Target, the ferric uptake regulation protein from Thioalkalivibrio: MTSTAHSHSPADIDQALADAERVCTRRGARLTEQRRRILEQILRTDGVIKAYDLIHALSSDDHSIKPPTVYRTLAFLLEQGLIHRIESLNGFVACSHPGERHESALMICDGCGQITEFHTPEPATQALEAQATAQGFAIDSRMVELHGHCADCRNA

Starting design, a 63-residue minibinder: VSIEEEVDELARRLGRNRGNRRAARALWRLMRRDDEAWDALFEFVRKLGEDGDSWFFSLLRYR

A model of the two together, with the target as the first chain:
């Protein structure tokens, strides 16, 4: 199981963007310059970023991005598996392992906002599926968001 | 009937009832076909205020 904090150095951001471009190309899609700029802004954000924050951050220079384009791009980035939507916070984080077919779980620190991603362990997935099957329920989608406190915030 | 009017009609049917799967799928077919549909949909999202993002992103499951 791999867990990754959602905070990046500049070199890690360049690598993540290169990885994202390879994922898009493999899927027959294109990481255009505008899509790249939005993904880069998400990668530069410690913690979650909301659509409004992206619009605000990207409308302050000569190459401002219009709000509908931000929404369209977020839909694209979600479709390509390059970002995750955090339902409980109505926001987004970059995916730590783009291009891999996996179900992610997120740990969200309510003290500092740190977000850690990990692959949902297969025994946990199987337990949920067994419970749903026992009730005749078909699972169409699943999102695991864990709210709590990281080691540092637990002791504050 | 303009793309703008079609999007607005479908979005209005979806309103606060995002469970209208037929309307949601029709909307996403328009969104894939026409760039003007994105402008129209954003205007609807903007009018919803604070609820707009949750409404919009919940509809992605019907693409």
């Amino acid at each position: 199981m791999t867990s990754t904090a959602h905070s990046h150095s500049p070199a890690d951001i360049d690598q993540a963007l290169a990885d994202a471009e390879r994922v898009c190309t493999r899927r027959g899609a294109r990481l255009t310059e505008q899509r790249r700029r939005i993904l880069e802004q998400i990668l530069r954000t410690d913690g979650v970023i909301k659509a409004y924050d992206l619009i605000h951050a990207l409308s302050s220079d000569d190459h401002s991005i219009k709000p509908p384009t931000v929404y369209r791009t977020l839909a694209f980035l979600l479709e390509q598996g390059l970002i995750h939507r955090i339902e409980s916070l109505n926001g987004f984080v970059a995916c730590s392992h783009p291009g891999e077919r996996h179900e992610s779980a997120l740990m969200i620190c309510d003290g500092c906002g740190q977000i850690t991603e990990f692959h949902t362990p297969e025994p946990a997935t199987q337990a949920l599926e067994a419970q749903a099957t026992a009730q005749g329920f078909a699972i169409d989608s699943r999102m695991v968001e864990l709210h709590g406190h990281c080691a540092d915030c637990r002791n504050a | 009937v303009s793309i703008e009017e079609e999007v607005d009609e479908l979005a209005r049917r979806l309103g606060r009832n995002r469970g209208n799967r037929r309307a949601a799928r029709a909307l996403w077919r328009l969104m894939r076909r026409d760039d003007e549909a994105w402008d129209a949909l954003f205007e609807f999202v903007r009018k919803l205020g604070e609820d707009g993002d949750s409404w919009f992103f919940s509809l992605l499951r019907y693409r």

The site on the target combines a helical face (Pro67, Pro68, Tyr71, Arg72, Leu74, Ala75, Leu78, Glu79) with nearby strands and loops that include Arg85, Asn90 and Phe92. The binder meets it mainly through its third and fourth helices. All structures and effects on binding described here are a prediction model's presumably reasonable guesses, and none has been measured.

## Variant 1: F42Y

Problem. Binder Phe42, in helix 3, packs against the target's Pro67, Pro68 and Tyr71. What does adding a hydroxyl do?

Solution. The swap is predicted to be beneficial, and the variant becomes the working design. Tyr42 keeps the same partners, while binder Arg21 gains a salt bridge to target Asp140 and binder Leu60 reaches target Leu78. The ring still suits the prolines, but no contact identifies a role for the hydroxyl.

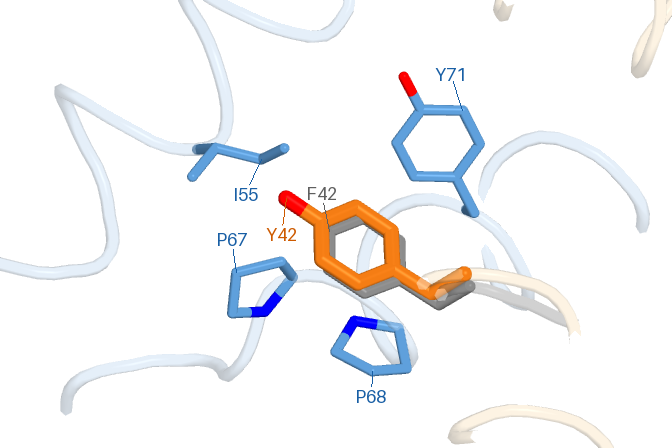
F42Y beside target Pro67, Pro68 and Tyr71, with the old side chain gray, the new one orange and target residues blue. Throughout, dashed lines are the polar contacts of just the one model drawn; the text follows the consensus of the predictions, so the two can differ.

## Variant 2: W38Y+F57R

Problem. Binder Trp38, in helix 3, rests on target Tyr71 and Arg72. Binder Phe57, in helix 4, touches target Tyr71, Leu74, Leu78, Arg85 and Phe92. How does W38Y+F57R fare?

Solution. It ranks far lower, and the binder can no longer be placed reliably. Shrinking one ring and putting a charge into a largely hydrophobic patch could each be responsible.

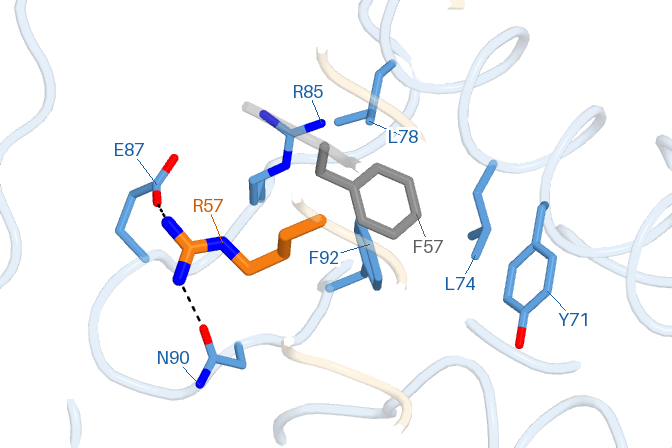
F57R with target Tyr71, Leu74, Leu78, Arg85 and Phe92.

## Variant 3: S54T+R61E

Problem. In binder helix 4, Ser54 grazes target Arg85 and Asn90, and Arg61 grazes target Ser141. What follows from S54T+R61E?

Solution. The predicted effect is negative. Thr54 remains marginal, Glu61 has no lasting partner, and binder Arg21 loses its salt bridge to target Asp140. The charge reversal may be unfavorable, but the contacts do not single out a cause.

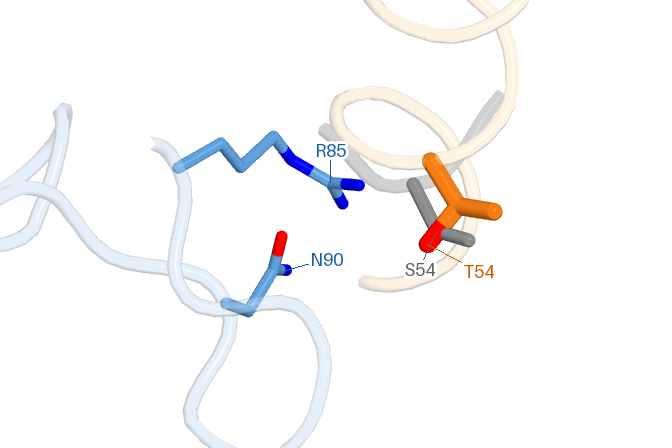
S54T near target Arg85 and Asn90.

## Variant 4: W38M+R63F

Problem. Binder Trp38 lies against target Tyr71 and Arg72. The binder's last residue, Arg63, hydrogen-bonds to the backbone of target Ala75 and pairs with target Glu79. Can methionine and phenylalanine stand in?

Solution. The pair is predicted to destabilize the complex severely, leaving no trustworthy binding mode. Methionine lacks the broad indole face and phenylalanine cannot form a salt bridge, so either loss may matter.

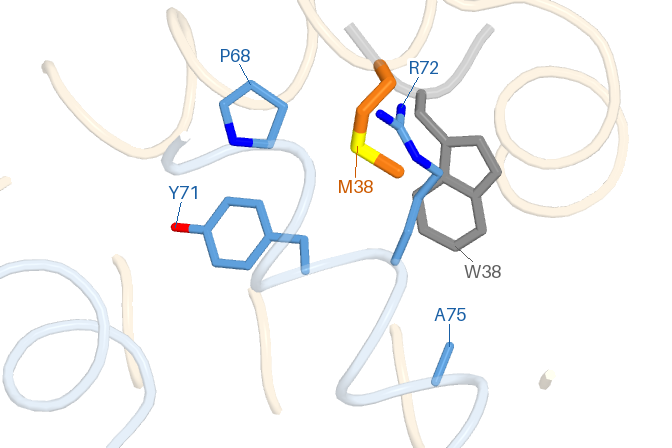
W38M with target Pro68, Tyr71, Arg72 and Ala75.

## Variant 5: W38E

Problem. Binder Trp38 packs on target Tyr71 and the positively charged Arg72. What happens with glutamate in its place?

Solution. This single swap is predicted to be strongly deleterious, and the binder's position becomes uncertain. A possible charge pair apparently cannot replace a large aromatic surface lying against tyrosine and arginine.

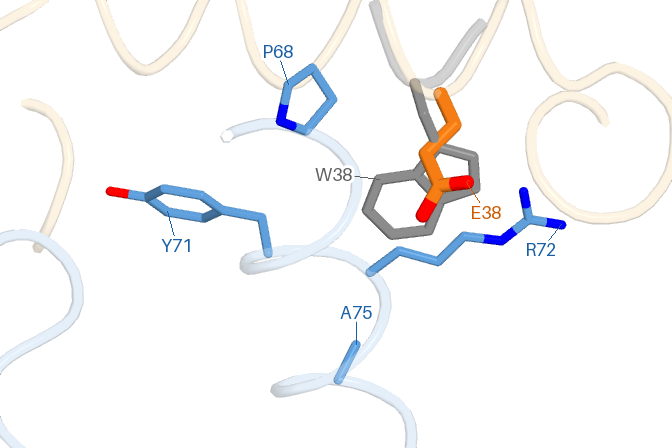
W38E, laid onto the earlier design's pose, with target Pro68, Tyr71, Arg72 and Ala75.

## Variant 6: R21E+V45I

Problem. Binder Arg21, in helix 2, forms a salt bridge with target Asp140, and binder Val45, in helix 3, touches target Tyr71. Where does R21E+V45I rank?

Solution. It ranks higher, and both swaps enter the working design. Glu21 has no persistent target contact, so the bridge is evidently dispensable. Ile45 still meets Tyr71 and may fill the space beside the ring better, though neither swap is tested alone.

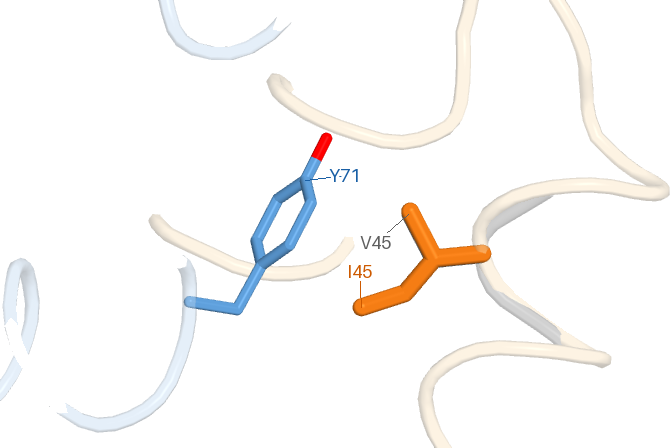
V45I next to target Tyr71.

## Variant 7: D53Y+S54Q

Problem. Binder Asp53, in helix 4, packs against target Tyr71 and hydrogen-bonds to it. Its neighbor Ser54 only brushes target Arg85 and Asn90. What comes of enlarging both with D53Y+S54Q?

Solution. The predicted effect is strongly negative. Tyr53 touches Tyr71 and Asn90 without the hydrogen bond, and Gln54 also rests on Asn90. The added packing may not make up for losing a short, charged side chain at 53.

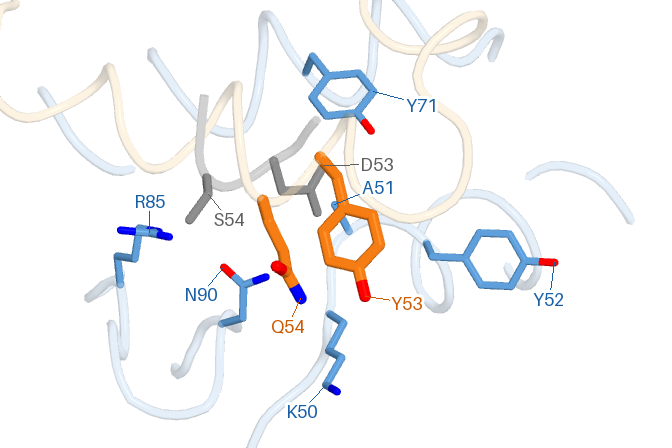
D53Y+S54Q with target Tyr52, Tyr71, Arg85 and Asn90.

## Variant 8: D53E

Problem. Binder Asp53 hydrogen-bonds to target Tyr71 and packs on it. Does one extra methylene matter?

Solution. The variant ranks far lower. Glu53 keeps both the hydrogen bond and the packing, so the contacts do not explain the drop. Perhaps the longer, more flexible chain fits this space only at a cost.

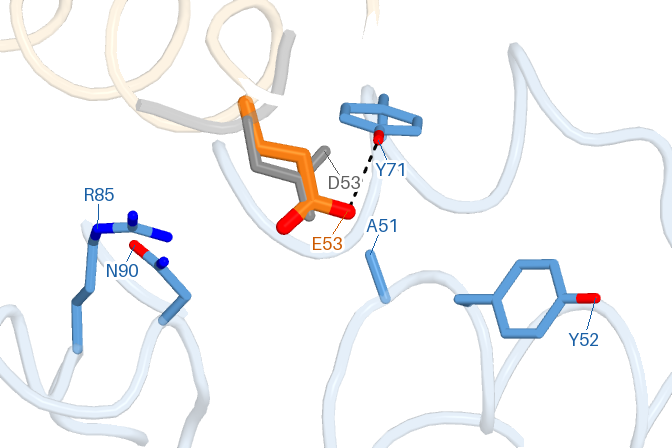
D53E with target Ala51, Tyr52 and Tyr71.

## Variant 9: Y42V+R63S

Problem. Binder Tyr42 covers target Pro67, Pro68 and Tyr71, while binder Arg63 engages target Ala75 and Glu79. What is the effect of shortening both with Y42V+R63S?

Solution. The combination is predicted to be deleterious. Val42 keeps its partners, but Ser63 makes no steady contact and the binder shifts. Its Asp53 and Phe57 leave Tyr71, and Phe57 picks up target Glu87, Asn90 and Gly91. Less bulk at 42 or the lost salt bridge could loosen the fit.

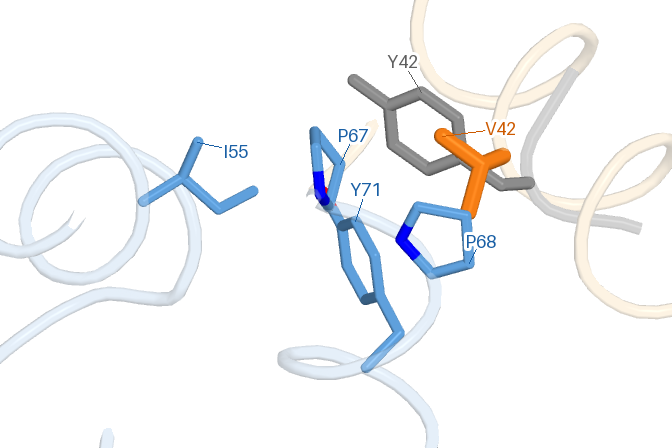
Y42V with target Pro67, Pro68 and Tyr71.

## Variant 10: W38R

Problem. Binder Trp38 sits on target Tyr71 and Arg72. Can arginine, also large and with a flat tip, take over?

Solution. W38R is predicted to destabilize the complex greatly, and no dependable placement emerges. Repulsion from Arg72 may contribute, but since glutamate also does badly, losing the indole is the likelier shared cause.

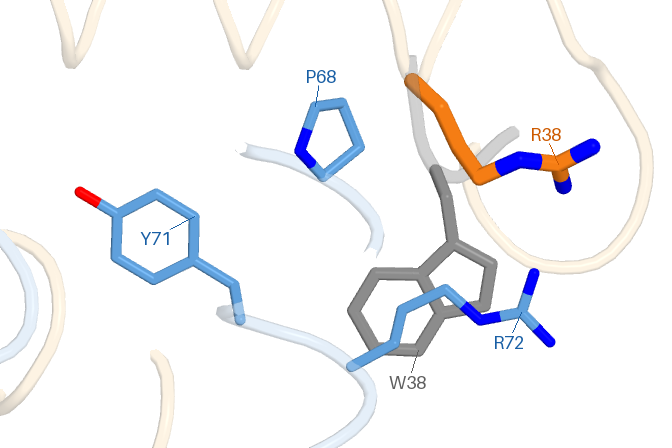
W38R with target Pro68, Tyr71 and Arg72.

## Variant 11: F56I+F57Y

Problem. In binder helix 4, Phe56 touches target Tyr71, and Phe57 spans target Tyr71, Leu74, Leu78, Arg85 and Phe92. How does F56I+F57Y compare?

Solution. It ranks far below the working design. Ile56 stays on Tyr71, but the binder moves, and Tyr57 lies along target Arg85, Asn90, Gly91 and Phe92, hydrogen-bonding to the Asn90 backbone. Binder Asp53 loses Tyr71, binder Arg63 loses its backbone hydrogen bond, and binder Arg61 comes close to target Arg85. That repulsion, or the missing ring at 56, may outweigh the new contacts.

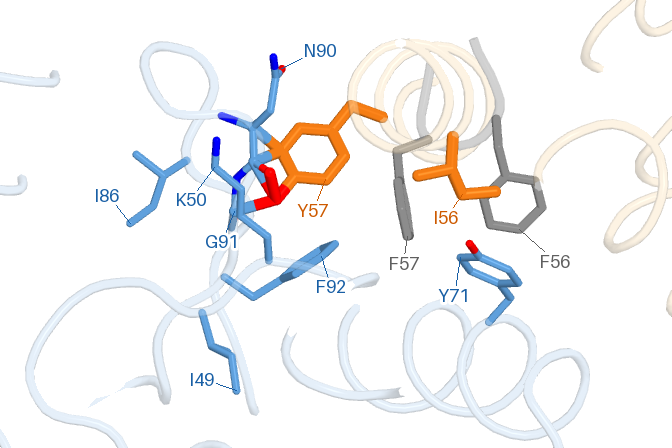
F56I+F57Y with target Tyr71, Asn90, Gly91 and Phe92.

## Variant 12: W38E+Y42I

Problem. Binder Trp38 and Tyr42 together cover target Pro67, Pro68, Tyr71 and Arg72. What does W38E+Y42I do?

Solution. The predicted effect is sharply negative, with no well-defined arrangement of the complex. W38E does this by itself, so the result says little about isoleucine at 42, except that it offers no rescue.

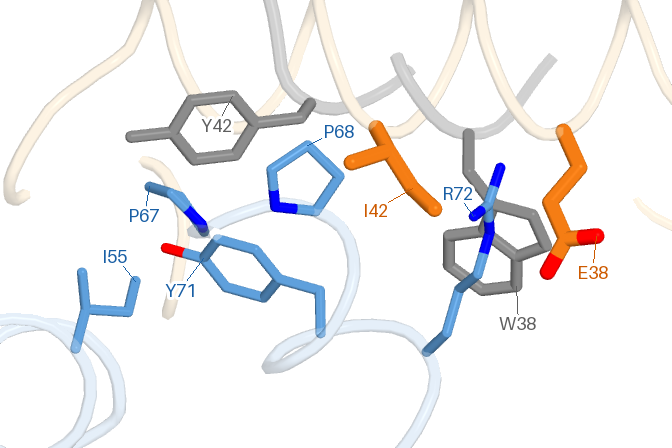
W38E+Y42I with target Pro67, Pro68, Tyr71 and Arg72.

## Variant 13: E50D+D53E

Problem. Binder Glu50, in a loop, lightly touches target Asn90, and binder Asp53 hydrogen-bonds to target Tyr71. What if the two acids trade lengths?

Solution. The exchange is predicted to be highly deleterious. Asp50 has no regular partner. Glu53 keeps Tyr71 and adds packing on target Ala51 and a hydrogen bond to the backbone of target Tyr52. The extra contacts do not account for the result, which matches D53E alone and again suggests that length matters at 53.

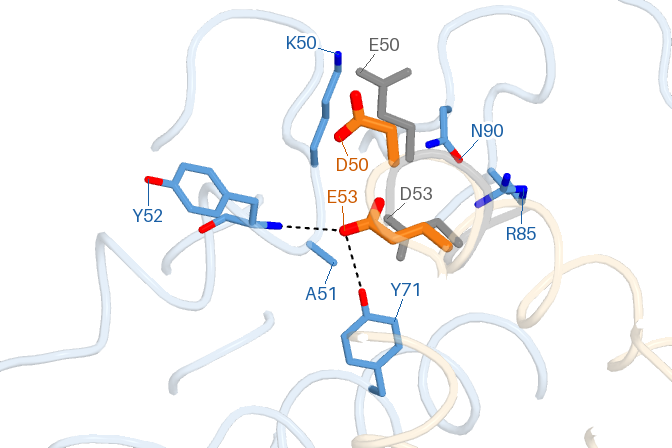
E50D+D53E with target Ala51, Tyr52, Tyr71 and Asn90.

## Variant 14: Y42F+R63Y

Problem. Binder Tyr42 packs against target Pro67, Pro68 and Tyr71, and binder Arg63 contacts target Ala75 and Glu79. Where does Y42F+R63Y land?

Solution. It ranks lower. Phe42 keeps the same partners, and Tyr63 touches Ala75 and Glu79, with a hydrogen bond replacing the salt bridge. Binder Asp53 and Phe57 lose Tyr71. The result fits the earlier preference for tyrosine at 42, although the lost charge pair may also count.

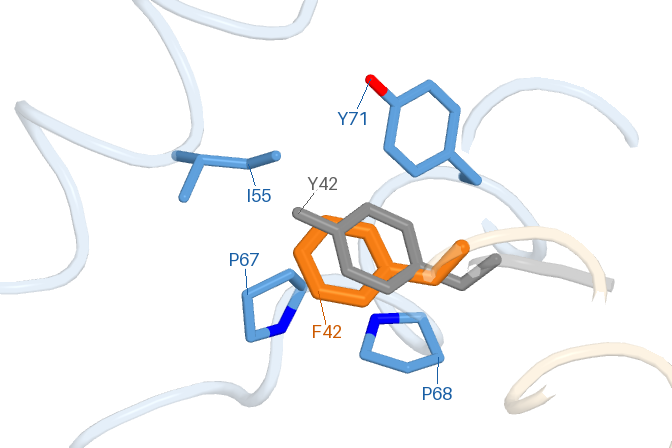
Y42F with target Pro67, Pro68 and Tyr71.

## Variant 15: S54R+F57I

Problem. Binder Ser54 skims target Arg85 and Asn90, while binder Phe57 contacts target Tyr71, Leu74, Leu78, Arg85 and Phe92. What is expected of S54R+F57I?

Solution. The pair is predicted to stabilize the complex, and both swaps join the working design. The binder shifts, with Arg54 on Asn90 and Ile57 on target Arg85, Glu87, Asn90 and Phe92. Binder Asp53 leaves Tyr71 for target Lys50 and the Ala51 backbone. Binder Trp28 reaches target Ala75, while binder Arg63 loses its hydrogen bond there. A smaller hydrophobic residue at 57 may let helix 4 settle against the strands, but the credit cannot be divided between the swaps.

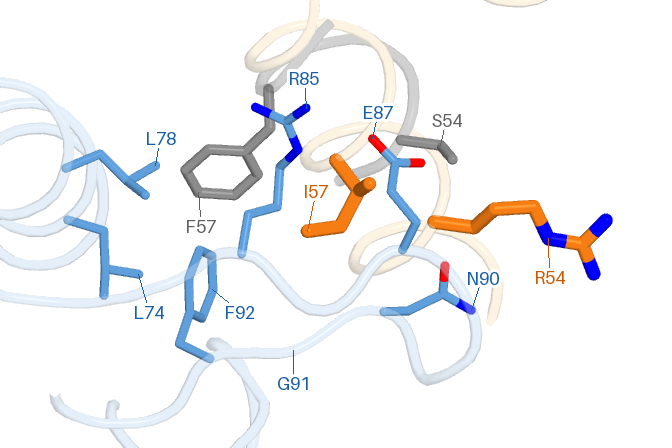
S54R+F57I with target Arg85, Glu87, Asn90 and Phe92.

## Variant 16: Y42M

Problem. Binder Tyr42 lies over target Pro67, Pro68 and Tyr71. Can a flexible hydrophobic chain do the same job?

Solution. Y42M ranks much lower. Met42 retains Pro68 and Tyr71 but loses Pro67. Proline rings pack well against aromatic faces, and methionine probably cannot provide that flat surface.

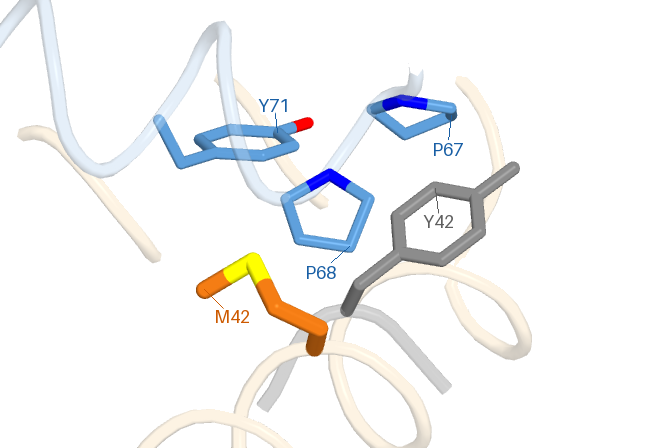
Y42M with target Pro67, Pro68 and Tyr71.

## Variant 17: R54Y

Problem. Binder Arg54 packs against target Asn90. How does tyrosine perform there?

Solution. The predicted effect is negative. Tyr54 also rests on Asn90, so the contacts leave the difference unexplained. Arginine's charge or flexibility may suit this polar edge better.

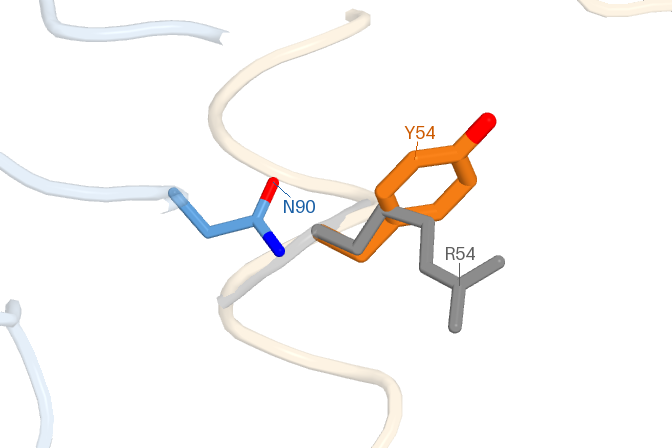
R54Y beside target Asn90.

## What the target wants

The best design is variant 15, which carries R21E+F42Y+V45I+S54R+F57I and ranks far above the start, with a confidently predicted interface.

Its sequence: VSIEEEVDELARRLGRNRGNERAARALWRLMRRDDEAWDALYEFIRKLGEDGDRWFISLLRYR

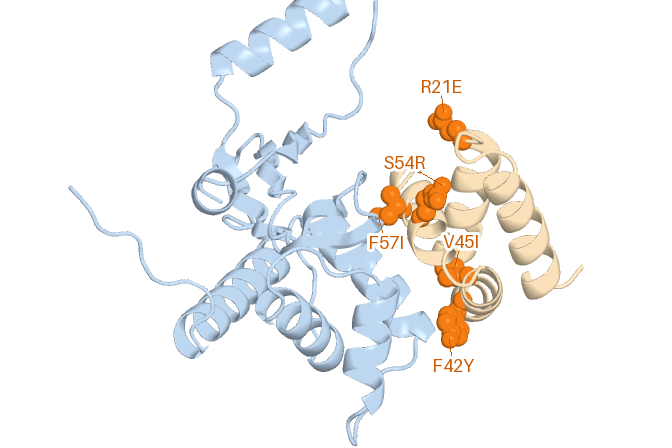
The final complex, with the target pale blue, the binder pale orange and the side chains that differ from the start as orange spheres.

The predictions favor hydrophobic packing around target Tyr71, supplied by binder Trp38, Tyr42, Ile45 and Phe56. Tryptophan at 38, which also lies against target Arg72, looks especially hard to replace, since every variant lacking it loses a reliable placement. Position 42 favors an aromatic ring over the target's prolines, with tyrosine ahead of phenylalanine and methionine.

Along helix 4, the favored design has hydrophobic side chains at 56, 57 and 60, all touching target Phe92, and arginine at 54 against target Asn90. Isoleucine at 57 is supported only together with Arg54, and isoleucine at 45 only together with Glu21. Position 53 favors short aspartate, which ends up hydrogen-bonded to the backbone of target Ala51 and Tyr52. Salt bridges from binder Asp35 to target Arg72 and from binder Arg61 to target Glu87 flank the interface, though neither is tested in isolation.

The predictions argue against replacing Trp38, removing the ring at 42, lengthening Asp53 or putting tyrosine at 54. They also suggest caution with Phe56, Arg61 and Arg63, whose replacements appear only in lower-ranking pairs of swaps.